The starting design is a 70-residue minibinder with four helices, set against a largely helical face of its target, a helix-turn-helix transcriptional regulator from Enterobacteriaceae. Plausible as they may be, the structures and binding effects described here are all computed, not measured.

Target sequence: MQRKMTPHDAQEKIRSTLRLTRKRLKLSQKELADKSGVPLGTIKKFEHTGNISFRQFILIYAALNDISQIVYSTCSQDIKKQPTNN

Starting binder: MSELVEAFIAWLEDDEDYFRYLYKKGKIKELKRMIREIAEEYEEIDEEMSEILKALLMAIEYVEKKLKKE

The predicted pose of the binder on its target:
């Protein structure tokens, strides 16, 4: 099926995808730093190079995922018949 | 095991203290669920990103099994 990505290709894809996600949520790098607890300099380095520790990556992902959920759950106009199971 | 999965294993083991912390707190199931849900969201939007996250899941399971045997 698909060819396996190299680790470098995957790192670049992760970097660009998370940067785009941050921008779509209208977050500055500083706002993401505040939300995630990851230092601003680390976020800038990550978005430039792709280098980040696993811990800080998870903190960023969790912050972006939580913010996305908050945005959609407070905008009730386009959410109909969504099951809310946990 | 794919080259990407092996790279992720090395990445997780480079941050061993954090992974051990999550393991001891019983948080690995929640971590895997979060990553799996994100990978599923990407399946029709960005197949490459979905594949990357699935490889990360495989690496997490591998390291979890190693800790379990210690």
């Amino acid at each position: 099926m698909q060819r396996k990505m190299t680790p470098h290709d995957a790192q670049e894809k992760i970097r660009s995808t998370l940067r785009l996600t941050r921008k779509r949520l209208k977050l500055s790098q500083k706002e993401l730093a505040d939300k995630s607890g990851v230092p601003l300099g680390t976020i800038k380095k990550f978005e430039h190079t792709g280098n980040i520790s696993f811990r800080q990556f998870i903190l960023i992902y969790a912050a972006l995922n939580d913010i996305s959920q908050i945005v959609y759950s407070t905008c009730s106009q386009d959410i109909k018949k969504q099951p809310t199971n946990n | 095991m794919s080259e990407l999965v092996e790279a992720f294993i090395a990445w997780l083991e480079d941050d061993e203290d954090y992974f051990r912390y999550l393991y001891k707190k019983g948080k690995i199931k929640e971590l895997k669920r979060m990553i799996r849900e994100i990978a599923e969201e990407y399946e029709e939007i960005d197949e490459e990103m979905s594949e990357i996250l699935k490889a990360l899941l495989m690496a997490i399971e591998y390291v979890e099994k190693k800790l379990k045997k210690e």

Binder helix 1 runs from target Pro7 to target Phe54, which helices 2 and 3 also touch. Helix 3 reaches target Tyr61, while helix 4 covers target Lys13 and Ile14. Each round mutates the template, meaning the best design so far. Residues belong to the binder unless marked as the target's.

Round 1 brings S2L, D46N, E48D and L56E. On the target, Ser2 grazes Lys4, Asp46 salt-bridges Lys13, Glu48 touches Met5, and Leu56 brushes Phe54 and Phe57. The variant shows greatly reduced predicted binding. Asn46 keeps a hydrogen bond to target Lys13, and Glu56 meets target Phe57. Losing a charge pair and pressing a carboxylate against a ring may both cost something.

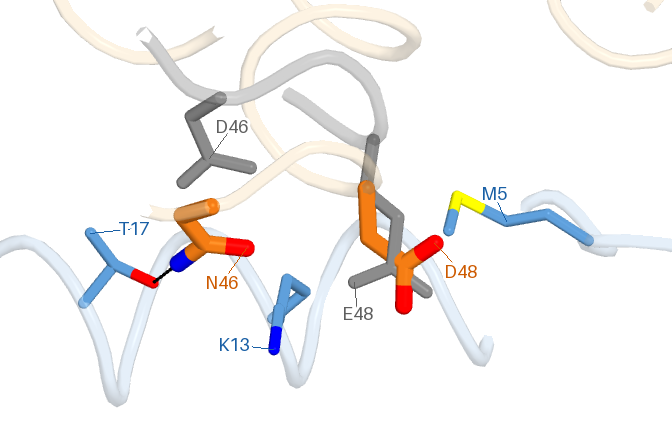
E48D and D46N, with old side chains gray, new ones orange, and target Met5, Lys13 and Thr17 blue. Throughout, dashed lines are the polar contacts of just the one model drawn; the text goes by what most predictions agree on, which may be fewer bonds.

Round 2 tries Y18F, I35L, D46T and L56K. Tyr18 lies against target Phe54 and Arg55, Ile35 has no lasting partner, and Asp46 and Leu56 sit as before. This variant is predicted to be a far worse binder than the template. The binder shifts, Thr46 hardly reaches target Lys13, and Lys56 lands near hydrophobic target residues, probably poor company for a charge.

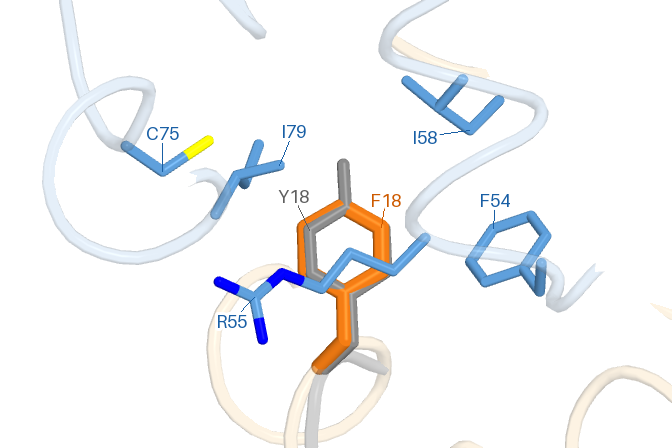
Y18F near target Phe54, Arg55 and Ile58, with the old binder laid onto the new pose.

Round 3 combines E3D, W11F, D15F and E47K. Glu3 touches target Pro7, Trp11 and Asp15 hydrogen-bond to the target backbone at Ile52 and Arg55 respectively, and Glu47 is free. Introducing these is expected to lower binding sharply. No reliable bound arrangement emerges, perhaps because phenylalanine side chains can make neither hydrogen bond.

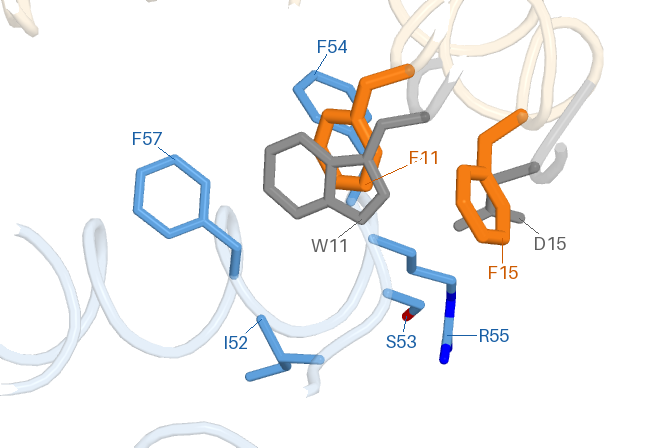
W11F and D15F with target Ile52, Phe54 and Arg55.

Round 4 makes M34W, D46E, E48D and I52F. Met34 skims target Ile58 and Ala62, while Ile52 nestles among target Met5, Ala10, Lys13 and Ile14, sharing partners with the two acids. Should the binder carry these, its predicted affinity will fall steeply. Both acids lose their contacts and the binder moves, possibly to accommodate the larger rings.

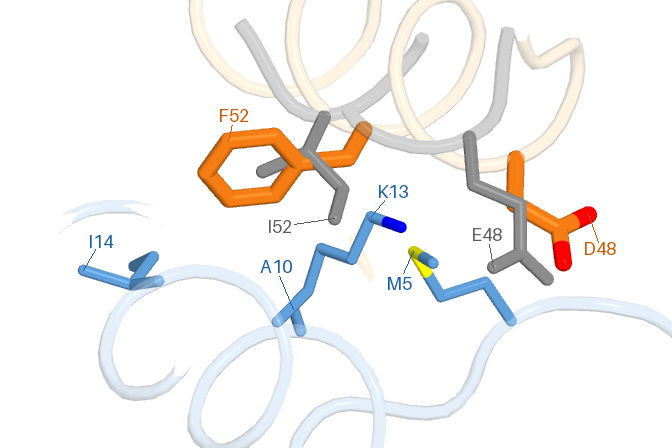
I52F and E48D with target Met5, Ala10, Lys13 and Ile14.

Round 5 tests I38F, E47D, E48Q and E51H. Ile38 rests on target Tyr61 and Glu48 on target Met5, while Glu47 and Glu51 lack steady partners. The variant shows essentially unchanged binding in the model, and the template stays. Phe38 adds target Asn65, and Gln48 keeps target Met5, suggesting that this contact needs no charge.

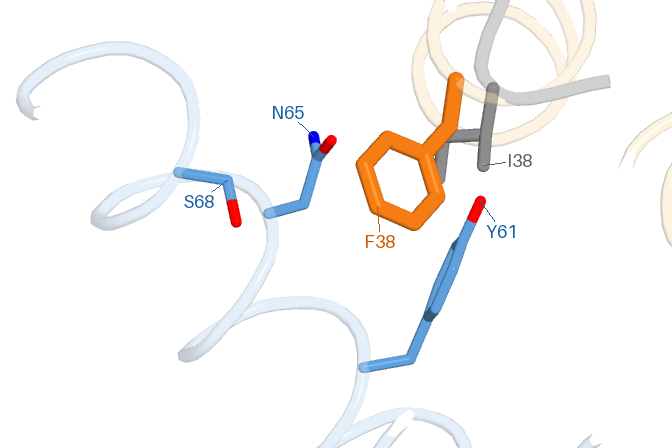
I38F beside target Tyr61, Asn65 and Ser68.

Round 6 introduces F19M, Y42R, E51D and L53K. On the target, Phe19 brushes Phe54, Tyr42 leans on Thr17, and Leu53 grazes Tyr61; Glu51 is free. The result is a much worse predicted binder than the template. Its placement is too uncertain to read contacts from, though the new positive charges might disturb hydrophobic packing.

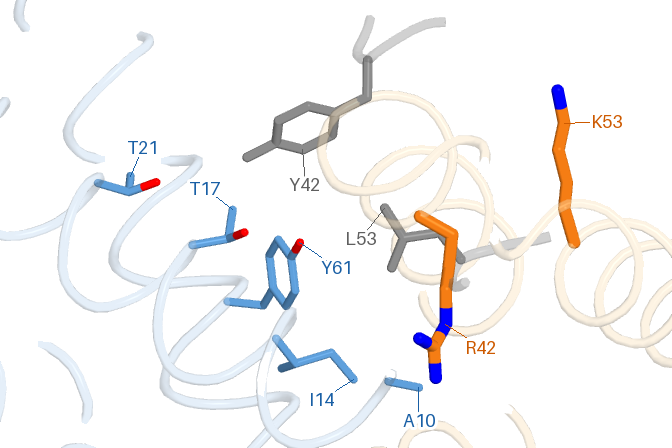
Y42R and L53K laid onto the earlier pose, near target Ile14, Thr17 and Tyr61.

Round 7 brings S2Y, L4V, E47L and E51R. Of the old residues, only Leu4 makes a firm contact, with target Ala10. Introducing these should leave predicted binding about intact, and none is kept. Val4 retains that contact and adds target Met5, while the others stay peripheral, which likely explains the tolerance.

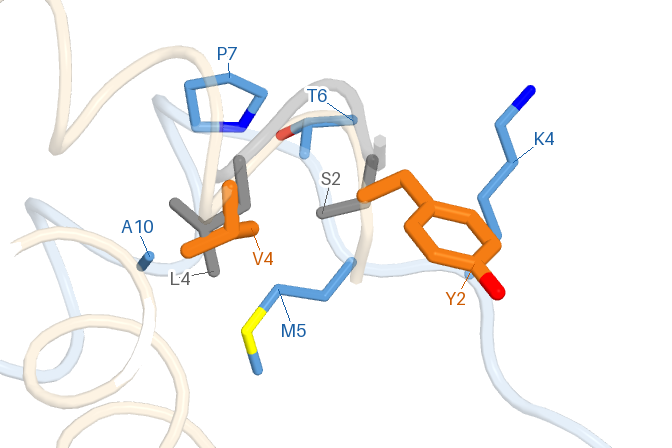
L4V and S2Y with target Lys4, Met5 and Ala10.

Round 8 tries E3L, A7L, Y18W and I52L. Glu3 and Ala7 touch target Pro7, Tyr18 meets target Phe54 and Arg55, and Ile52 covers the patch around target Ile14. With these mutations, computed affinity will drop a long way. Leu3 and Leu4 lack the contacts their positions had, but Leu52 keeps its neighbors and Trp18 adds target Ile58. The contacts do not readily explain so large a loss.

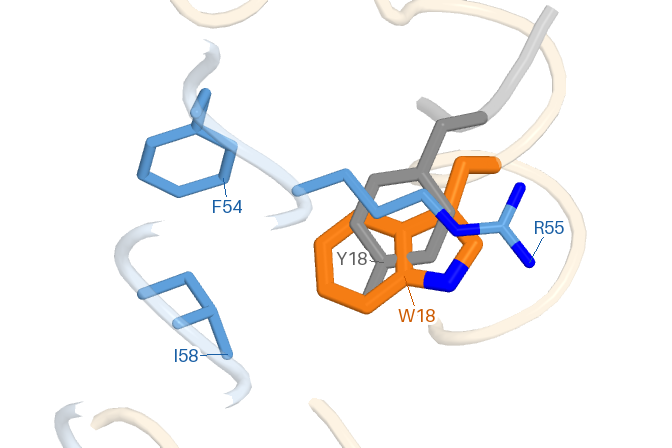
Y18W against target Phe54, Arg55 and Ile58.

Round 9 combines E3G, D15S, L31I and I52F. On the target, Glu3 touches Pro7, Asp15 holds the Arg55 backbone, Leu31 meets Phe54 and Ile58, and Ile52 covers Ile14. The variant shows much weaker modelled binding. The binder repositions, losing that backbone bond and the Asp46 salt bridge. Both rounds with Phe52 have moved it, hinting that the ring fits poorly.

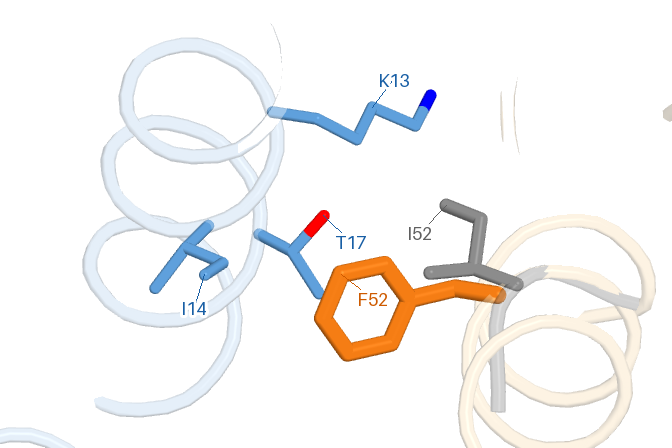
I52F near target Lys13, Ile14 and Thr17, with the old binder laid onto the new pose.

Round 10 makes S2Q, I38M, E48W and E51Q. Ile38 and Glu48 contact target Tyr61 and Met5 respectively, and the other two touch little. This is predicted to be about as good a binder as the template, which stays. Met38 and Trp48 keep the same partners, so both sites seem accommodating.

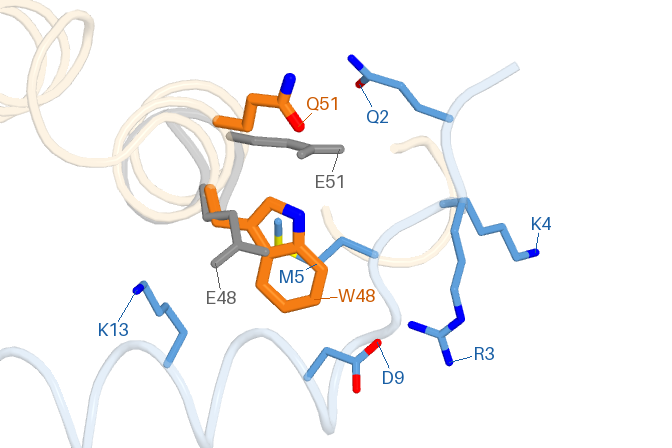
E48W and E51Q near target Gln2, Met5 and Lys13.

Round 11 tests L4F, L12F, F19I and I35M. Leu4 sits on target Ala10, Leu12 and more faintly Phe19 touch target Phe54, and Ile35 has no steady partner. Introducing these is predicted to cut binding heavily. Phe12, Ile19 and Met35 all meet target Phe54, yet the binder shifts and Glu3 leaves target Pro7. Extra bulk on helix 1 may spoil the fit.

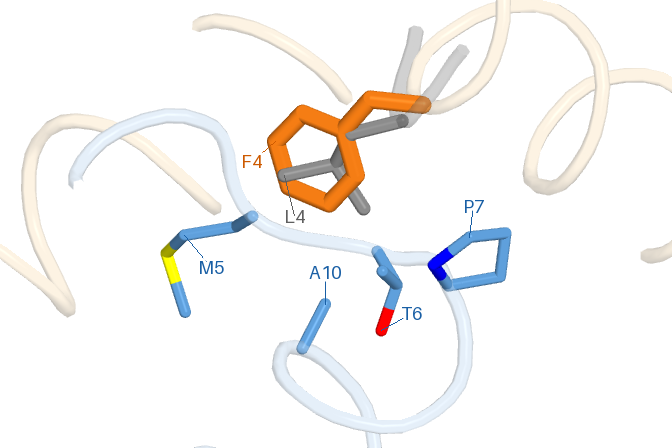
L4F with target Met5, Pro7 and Ala10.

Round 12 introduces L4E, A7V, A10K and L53S. Leu4 touches target Ala10, Ala7 meets target Pro7, and Leu53 grazes target Tyr61; the binder's own Ala10 is free. Should the binder carry these, its predicted affinity will rise, and all four enter the template.

In a shifted pose, Glu4 salt-bridges target Lys13, Val7 adds target Ile14, and Ser53 hydrogen-bonds to target Tyr61. Lys10 stays free, and Trp11 gives up its backbone bond. The new polar pairings plausibly help, though no mutation is tested alone.

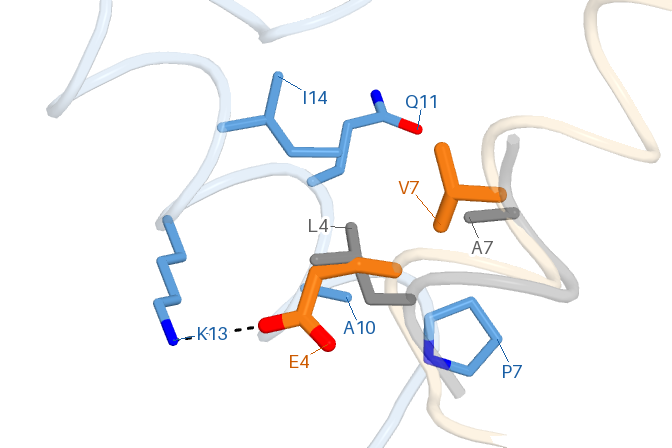
L4E and A7V near target Pro7, Lys13 and Ile14, with the old binder laid onto the new pose.

Round 13 brings F8I, I35K, I52V and S53Y. Phe8 now touches target Ile14 and Phe57, and Ile52 target Ile14 and Thr17. Ile35 brushes target Tyr61, the hydrogen-bond partner of Ser53. The variant shows far poorer predicted binding. Tyr53 offers packing in place of that bond, and Ile8 misses target Phe57, although Val52 reaches it. Either loss could matter.

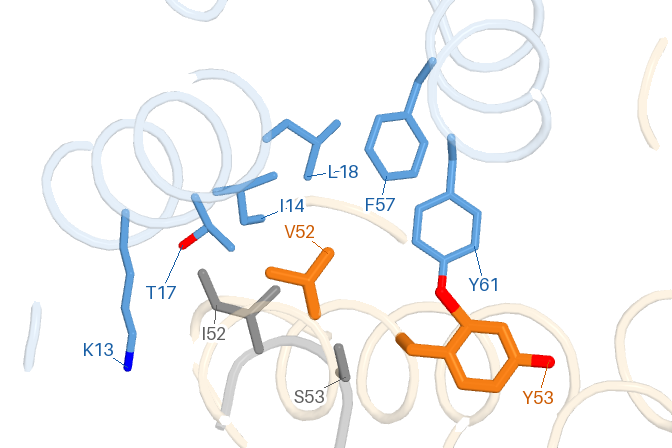
I52V and S53Y with target Ile14, Thr17, Phe57 and Tyr61.

Round 14 tries Y18F, I35V, I38N and E48D. On the target, Tyr18 meets Phe54 and Arg55, Ile35 skims Tyr61, Ile38 touches Tyr61, Asn65 and Ile67, and Glu48 hydrogen-bonds to Thr17. The variant is modelled as roughly the template's equal and is not kept. Asn38 hydrogen-bonds to target Tyr61 and Asp48 salt-bridges target Lys13, perhaps an even trade for the old interactions.

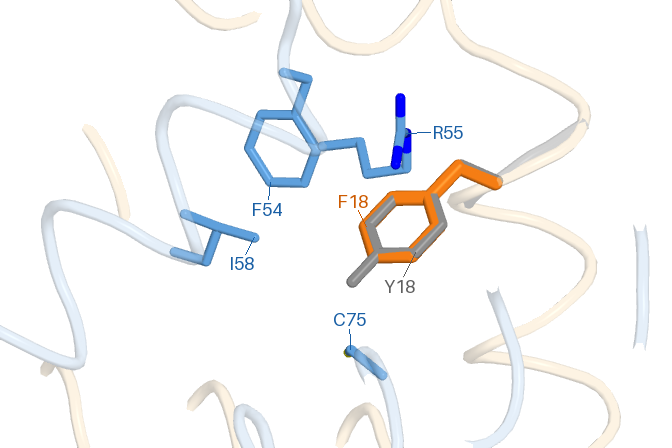
Y18F near target Phe54, Arg55 and Cys75, with the old binder laid onto the new pose.

Round 15 combines W11M, L12I, Y21E and E30K. Trp11 spans target Gln11, Ile14, Ile52, Phe54 and Phe57, Leu12 touches target Phe54, and Tyr21 and Glu30 lie off the interface. Introducing these is expected to raise binding, so all four join the template.

Met11 settles against target Ser53, Phe54 and Phe57, while Ile12 and Phe19 also meet target Phe54. Met34 moves from target Ile67 to target Tyr61 and Ala62. A flexible Met11 may let the surfaces fit better, though Glu21 and Lys30 could contribute without direct contact.

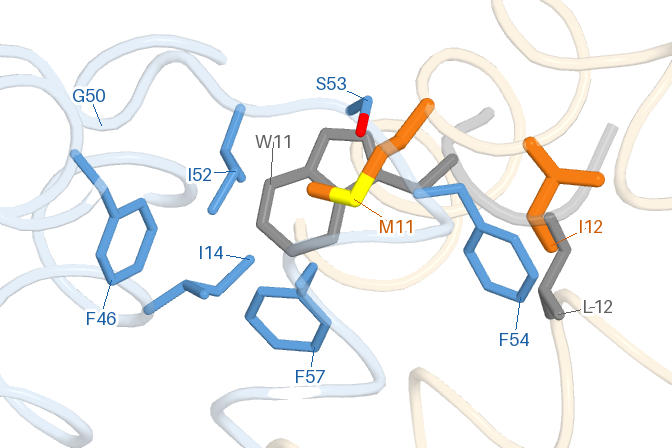
W11M and L12I with target Ser53, Phe54 and Phe57.

Round 16 makes F19I, E37Q, E41D and L56K. On the target, Phe19 touches Phe54, Glu37 grazes Ile67, Glu41 rests on Ile70, and Leu56 lies against Ile58 and Tyr61. If the binder carries these, its computed affinity will plunge. No dependable pose results, but burying Lys56 against hydrophobic residues is a reasonable suspect.

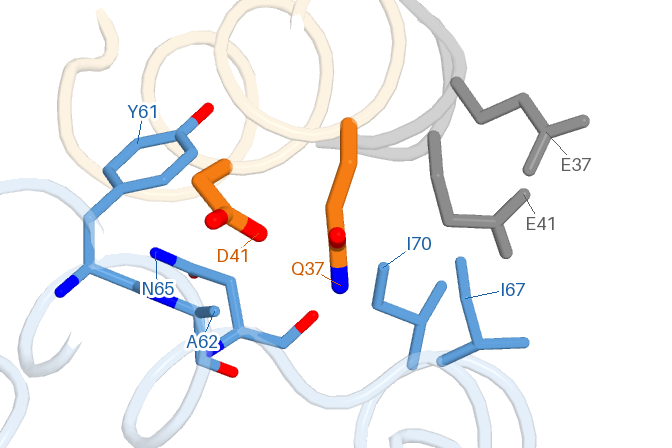
E41D and E37Q laid onto the earlier pose, near target Asn65, Ile67 and Ile70.

The best design is the round 15 template, predicted to bind far better than the start through a confidently modelled interface. It carries L4E, A7V, A10K, W11M, L12I, Y21E, E30K and L53S.

Final binder: MSEEVEVFIKMIEDDEDYFRELYKKGKIKKLKRMIREIAEEYEEIDEEMSEISKALLMAIEYVEKKLKKE

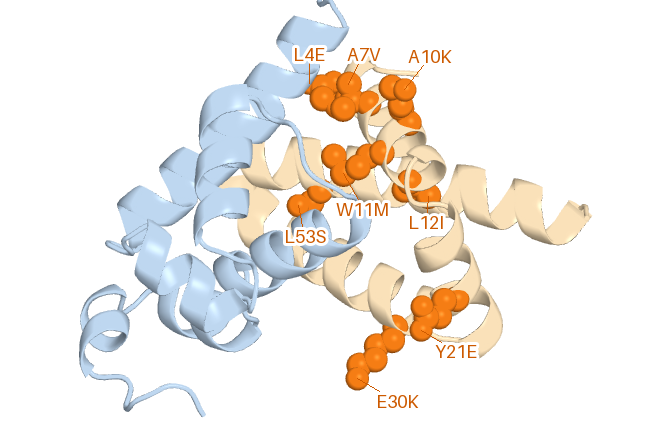
The final complex, with the target pale blue, the binder pale orange, and side chains that differ from the start as orange spheres.

For this target, the predictions favor well-fitted hydrophobic cover. Met11, Ile12, Tyr18, Phe19 and Ile60 surround target Phe54, Val7 and Phe8 cover target Ile14, and Leu31, Met34 and Leu56 line the patch at target Ile58 and Tyr61. They also favor specific polar partners: acids at positions 4 and 51 for target Lys13, Asp46 for target Arg24, Asp15 for the target backbone at Phe54 and Arg55, and a small hydroxyl at position 53 for target Tyr61.

Binder positions 38, 47 and 48 appear forgiving. The changes to avoid, each seen only alongside other mutations, are a charge at position 56, extra bulk along helix 1, and replacement of Asp15, Phe19, Asp46 or Ile52.